Substitutions in a nanobody designed against a Flavobacterium PrcB family protein

The target, a protease complex subunit PrcB family protein from Flavobacterium: MKQIITILSILLLLTSCSNDEQEETAVTFSVIAQDDQFNGDYNNPKINLVINNEAEWNTLKEKMSSYSVSTLKETEIDFTKYQIIAVFDEIRMSSGYSIEVTKVAENEHNRFVQIENFNPGGLSSIITQPFQIIKVSRSAKTVVFQQ

The starting nanobody, numbered sequentially along its chain: QVQLVESGGGPVEAGGSLRLSCAASGRTSSIAAMAWFRQAPGKEREFLSVLIRLLGTTSIADSVKGRFTMSRDPAKITVYLQMNGLKPEDTAVYYCAASETYDTQRYERPESYEDWGQGTQVTVSS

Predicted starting complex, target first:
Amino acid sequence: MKQIITILSILLLLTSCSNDEQEETAVTFSVIAQDDQFNGDYNNPKINLVINNEAEWNTLKEKMSSYSVSTLKETEIDFTKYQIIAVFDEIRMSSGYSIEVTKVAENEHNRFVQIENFNPGGLSSIITQPFQIIKVSRSAKTVVFQQ
Amino acid sequence: QVQLVESGGGPVEAGGSLRLSCAASGRTSSIAAMAWFRQAPGKEREFLSVLIRLLGTTSIADSVKGRFTMSRDPAKITVYLQMNGLKPEDTAVYYCAASETYDTQRYERPESYEDWGQGTQVTVSS
Repeated sequence: MKQIITILSILLLLTSCSNDEQEETAVTFSVIAQDDQFNGDYNNPKINLVINNEAEWNTLKEKMSSYSVSTLKETEIDFTKYQIIAVFDEIRMSSGYSIEVTKVAENEHNRFVQIENFNPGGLSSIITQPFQIIKVSRSAKTVVFQQ
Repeated sequence: QVQLVESGGGPVEAGGSLRLSCAASGRTSSIAAMAWFRQAPGKEREFLSVLIRLLGTTSIADSVKGRFTMSRDPAKITVYLQMNGLKPEDTAVYYCAASETYDTQRYERPESYEDWGQGTQVTVSS
């Protein structure tokens, strides 16, 4: 009798934790820009941005060099339908590095953004900052970046 | 592995000013956003301000706009909170927080920040 109650209590805790996990659903996204010449500022941090309004999107565009702006596939974003996710690598001392979002998926609470770095080393000794900007459906979910 | 240390707290009379500082160490290249929060006894943590390094912008909570100002040391990964016109209601533990992520919908939320200082007490007497 007492042993059964103890076992049931342990099983209830284990099953409660297991039952709270949810399946991930793939989320389509489009690449707006991918490059390594953002603005040449050596002091830029490694950063992940989630932008949900026009004012901050315009601020990001103002920080881009004219070259980087020219690479944007879209310059005007409808933030009632979309959000922008921008991922920036650390400052690199050569070309040949890249960063990209390889997968976006979500469950009921979170949107997961998988980031991958490609680091073969470059042929040129120049200062770069790899980045990628994507457009994805608007969501109020917490964005969790994974590398 | 970022470590944040707040300083500059203490007692102050109403109407006075204090300047808090937060010094970061460790892997500071991964620090992209730094924020100030406060927590009064029995209340939840309250967002005060955030500075985003890449964008060069700051946001400050309406409740303290005009009295509090966030700034940084351009030579170091150090941020400041200048607090003027202090009131007894400003009595709280003040926290510095940092993240490698900035989200325009969530920057006011404590859970958006991975690294936290231990806090500095500000006590405003009437």

All structures and binding outcomes here are computational predictions, and none comes from an assay.

1. With L54->F in the binder's CDR2, predicted affinity decreases sharply. L54 nestles among target F38, N44, P45, I47 and F88, whereas the variant cannot be placed with confidence. This largely hydrophobic pocket may be unable to take a rigid aromatic ring.

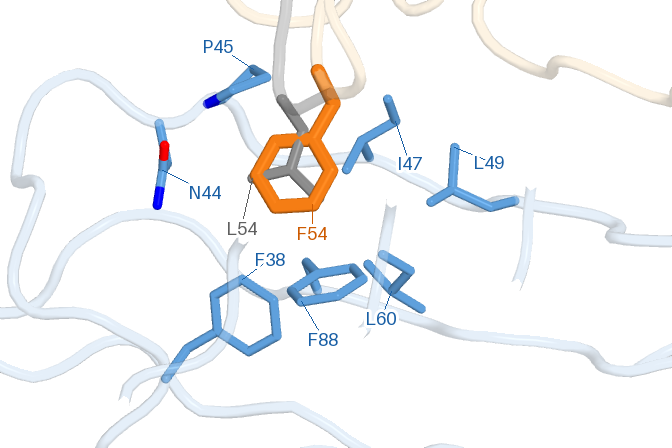
L54->F near target F38, I47 and F88, with the old side chain gray, the new one orange and target residues blue. Each close-up shows one of several predicted models, with close polar atoms joined by dashes; some don't hold up in repeat predictions, and the text doesn't count them.

2. I31->W/T101->F makes a much poorer predicted binder. CDR1 position 31 only grazes target P45 with either residue. In CDR3, T101 rests against target N48 and F145, but F101 finds no lasting partner, and binder E100 loses its salt bridge to target K46 and its backbone hydrogen bond to N48. Either bulky ring could be responsible.

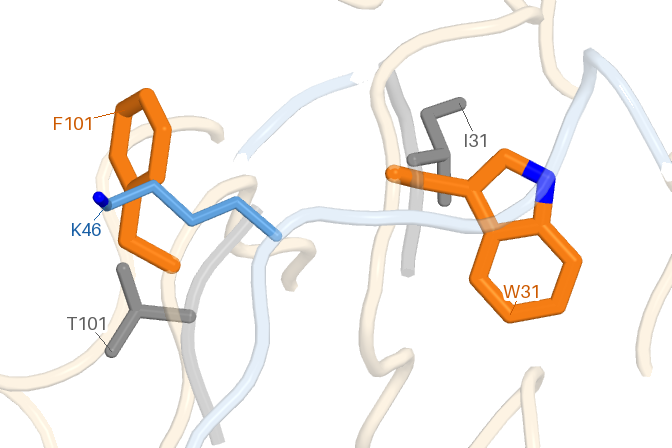
I31->W/T101->F near target K46, with the old binder laid onto the new pose.

3. S29->D/L55->Y leaves predicted affinity about unchanged. CDR1 position 29 loses its backbone hydrogen bond to target K46. In CDR2, L55 lies against target helix residues T59 and L60, while Y55 hydrogen-bonds to N44 and touches I47, L49, L60 and K63. The binder adopts a different pose, and the starting design remains the parent sequence.

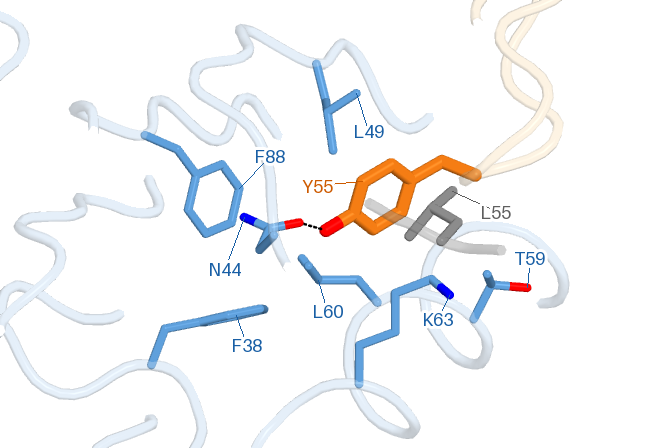
L55->Y among target N44, L49, T59, L60 and K63.

4. Y102->V/Q105->N, both in CDR3, increases predicted affinity and becomes the parent sequence. V102 keeps the backbone hydrogen bonds to target strand residues N48 and V50 and the packing on L49, but loses tyrosine's contacts with E56. N105 still touches target N52, without glutamine's hydrogen bonds to N52 and S139. Binder T104 gains a hydrogen bond to the target V50 backbone, while E100 loses its salt bridge. These changes, mostly losses, do not readily explain the gain.

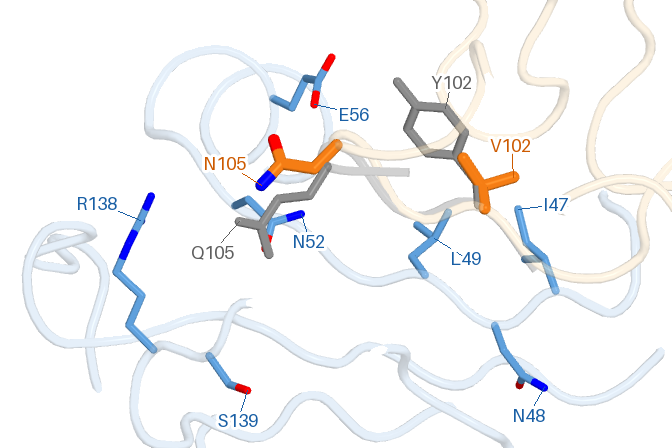
Y102->V/Q105->N beside target N48, L49, N52, E56 and S139.

5. S29->F/E100->R/T104->S scores below the parent sequence in the model. F29 keeps the backbone bond to target K46 and adds packing there. R100, like E100, only brushes the target, and S104 retains most of threonine's hydrogen bonding. Placing a positive arginine near target K46 may be unfavorable, although no substitution is isolated.

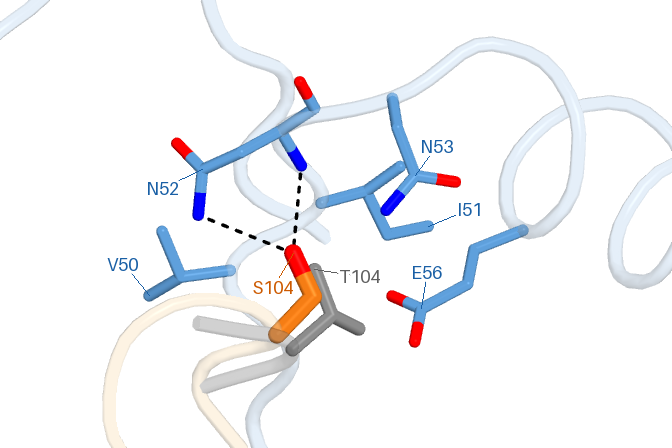
T104->S beside target V50, N52 and E56.

6. E100->G/V102->Y/T104->S is a better predicted binder and is carried forward. G100 restores the backbone hydrogen bond to target N48, and Y102 again packs against and hydrogen-bonds to target E56. S104 bonds to target V50, N52 and E56, though it lacks threonine's packing on E56. Glycine may let CDR3 settle against the target strand, but the credit belongs to the set.

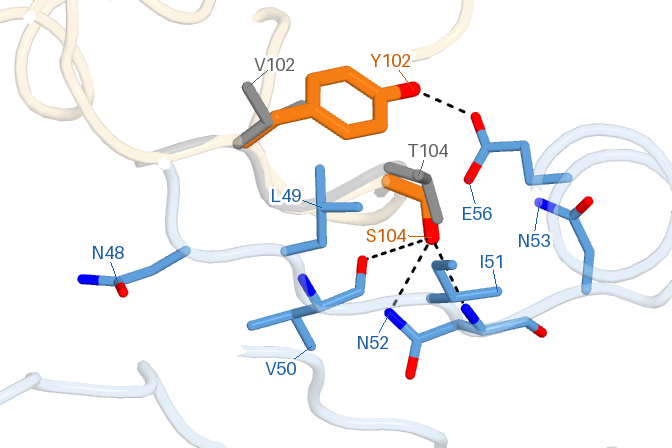
V102->Y/T104->S along target N48 to N53 and E56.

7. G100->S/S104->E/S112->T, all in CDR3, is far less likely to bind, by the model. No reliable pose emerges. S112 has no stable target contact to lose, so suspicion falls on the other positions: serine may restrict the backbone at 100, and glutamate replaces a small hydrogen-bond donor with a negative charge beside target E56.

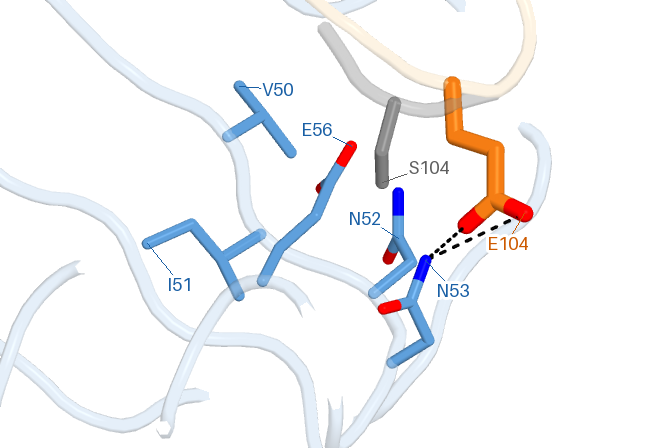
S104->E near target V50, N52 and E56.

8. S29->G/I52->L/Y102->M is expected to hurt binding greatly. G29 keeps its backbone bond, while the faint contact of CDR2 position 52 moves from target I47 and L49 to E56. M102 preserves the strand contacts but not those with target E56, and binder T101 leaves target N48. Valine also lacks the E56 contacts in trial 4, so their loss alone is a doubtful explanation.

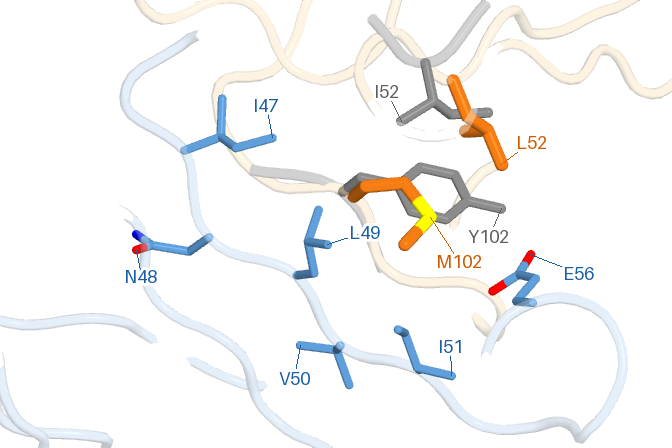
I52->L/Y102->M near target I47, L49 and E56.

9. L54->M/R106->Q scores about level with the parent sequence in the model and is not retained. M54 fills the same pocket of target F38, N44, I47 and F88, suggesting that a flexible aliphatic chain fits where phenylalanine does not. In CDR3, Q106 gives up arginine's hydrogen bonds to target A140 and T142, which therefore seem dispensable in this pairing.

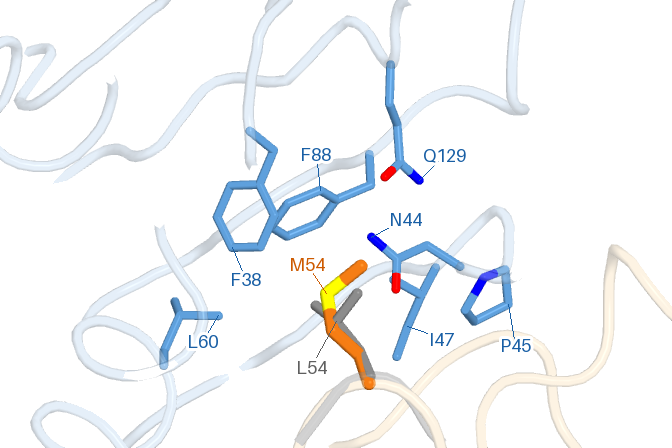
L54->M among target F38, N44, I47 and F88.

10. T101->V makes little difference to predicted affinity and is set aside. Valine, similar in shape to threonine, still packs against target F145 but no longer against N48. The hydroxyl appears unnecessary here.

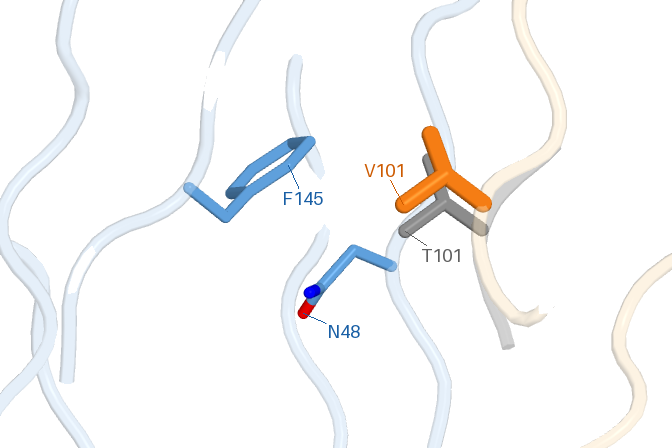
T101->V beside target N48 and F145.

11. With L55->H/G100->W, predicted affinity decreases steeply. The model finds no dependable pose. Histidine is more polar than the leucine lying on target T59 and L60, and tryptophan adds great bulk where G100 bonds to the target N48 backbone. Crowding at 100 is plausible, but the two effects cannot be separated.

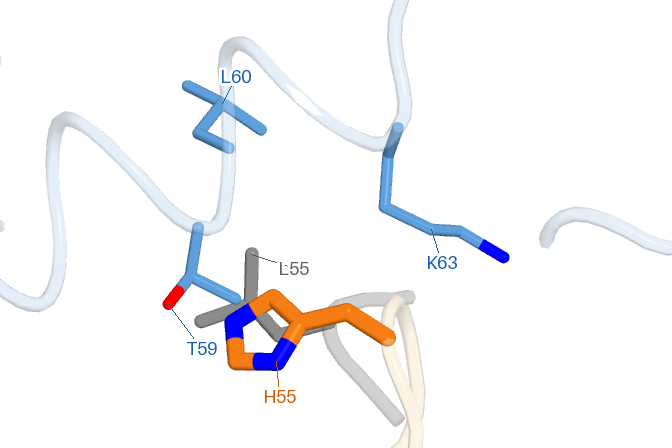
L55->H near target T59, L60 and K63.

12. S29->E/S30->N/N105->S is about as likely to bind as the parent sequence, by the model, and is not adopted. E29 keeps the backbone bond to target K46 without forming a salt bridge, and N30, like S30, merely skims that lysine. S105 trades packing on target N52 for a hydrogen bond to it. These positions appear tolerant of polar replacements.

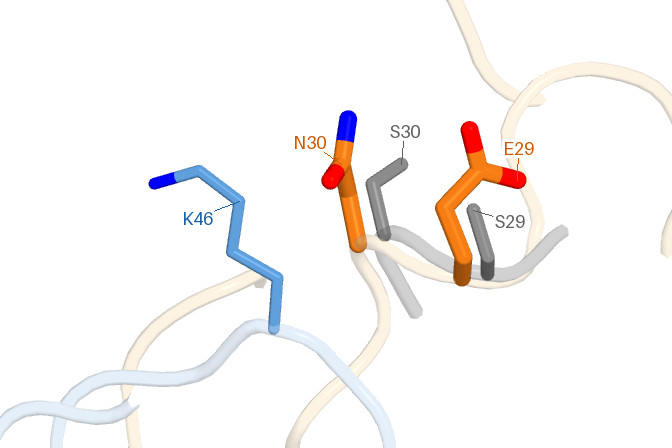
S29->E/S30->N beside target K46.

13. I52->W alone yields a far poorer predicted binder. Isoleucine lightly touches target I47 and L49, and tryptophan just reaches E56, as leucine does in trial 8. Such faint contacts do not account for the loss. Isoleucine's branched shape may instead support the neighboring binder loops.

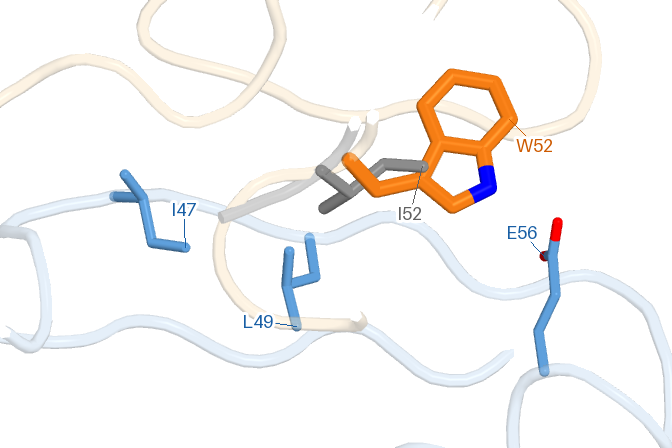
I52->W near target I47, L49 and E56.

14. A32->G/Y102->L/D103->T decreases predicted affinity. The pose shifts, and in CDR1 G32 loses alanine's packing on target I47. L102 touches I47 in place of bonding to target N48 and V50, while T103 leaves target V50 and N52 for a backbone bond with F145. Binder S29 and G100 lose their backbone bonds too, suggesting that CDR3 has slipped out of register with the target strand.

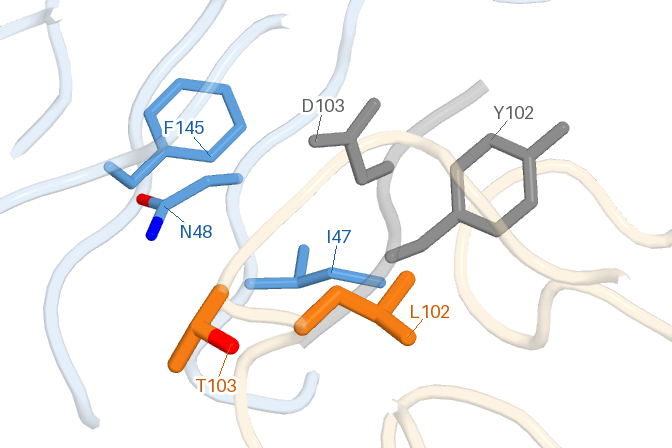
Y102->L/D103->T near target I47, N48 and F145, with the old binder laid onto the new pose.

15. A33->V, in CDR1, is expected to help binding and enters the parent sequence. A33 has no consistent target contact, and V33 only brushes target I47, but neighboring binder A32 now packs on target P45 as well as I47. The larger side chain may act indirectly, by seating CDR1 more snugly.

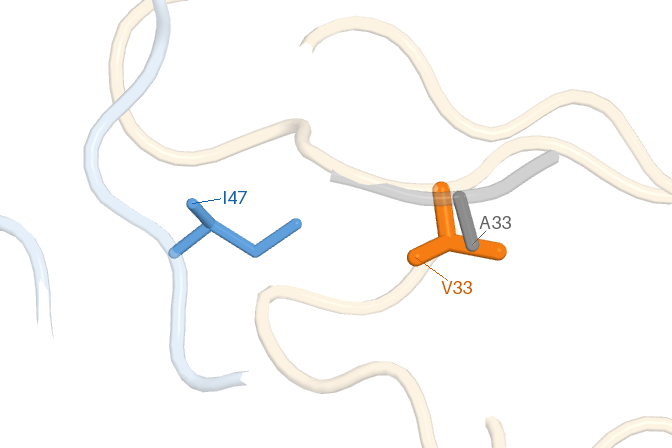
A33->V near target I47.

16. V33->P/Y102->L scores far below the parent sequence in the model. P33 still grazes target I47, but binder A32 loses target P45, R53 its hydrogen bond to target N43, and T101 its packing on target N48. L102 keeps only the backbone bond to N48. Proline may distort CDR1, and leucine again accompanies a weakened strand pairing.

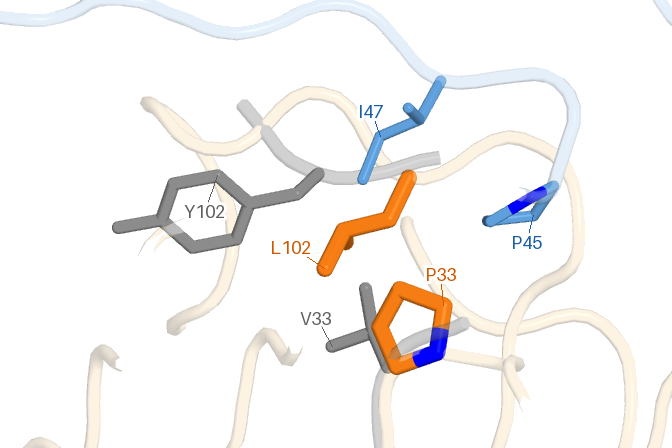
V33->P/Y102->L near target P45 and I47, with the old binder laid onto the new pose.

17. I31->Q/A32->F/Y102->K is much less likely to bind, by the model. The binder docks differently, with neither Q31 nor F32 holding a target contact. K102 abandons the strand for target G40 and D41, forming a salt bridge with the latter. That charge pair apparently cannot replace the original interface.

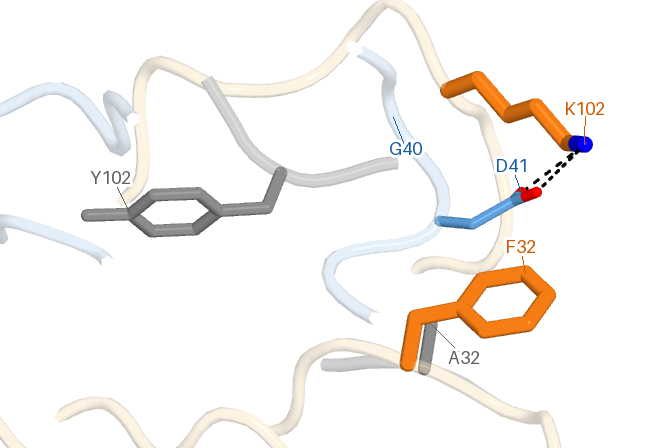
A32->F/Y102->K with target G40 and D41, the old binder laid onto the new pose.

The best design comes from trial 15 and carries A33->V/E100->G/T104->S/Q105->N relative to the start. It is a far better predicted binder, with a confidently modelled interface.

Its sequence is: QVQLVESGGGPVEAGGSLRLSCAASGRTSSIAVMAWFRQAPGKEREFLSVLIRLLGTTSIADSVKGRFTMSRDPAKITVYLQMNGLKPEDTAVYYCAASGTYDSNRYERPESYEDWGQGTQVTVSS

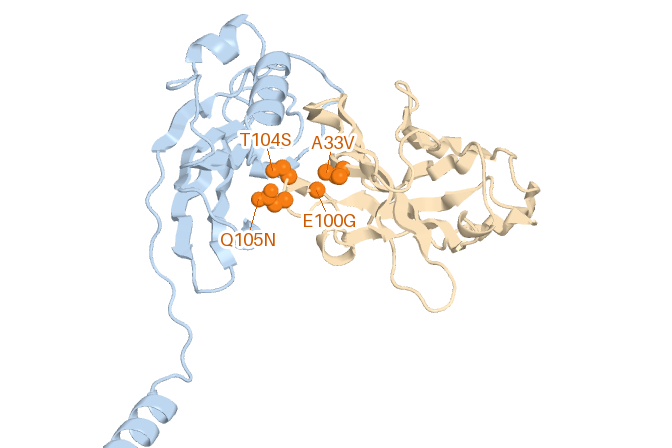
The final complex, with the target pale blue, the binder pale orange and side chains that differ from the start as orange spheres.

The predictions favor a CDR3 that pairs, through the backbone at binder positions 100, 102 and 104, with target N48 and V50. The preferred combination has glycine at 100, threonine or valine at 101 against target F145, tyrosine at 102 over target L49 and E56, and serine at 104 bonding to target N52 and E56. Valine at 102 and threonine at 104 also feature in an improved design. Binder D103 and a polar residue at 105 meet target N52, while R106 appears replaceable.

Beside this strand, the model favors leucine or methionine at binder position 54 for the pocket of target F38, I47 and F88, and retains L55 against the target helix. Binder A32 covers target P45 and I47, with V33 and I52 probably serving as supports.

The clearest changes to avoid are phenylalanine at binder position 54 and tryptophan at 52, each predicted to be very harmful alone. Bulky residues at 32, 100 or 101, proline at 33, leucine, methionine or lysine at 102, and glutamate at 104 occur only in unfavorable combinations, so the case against each is less certain.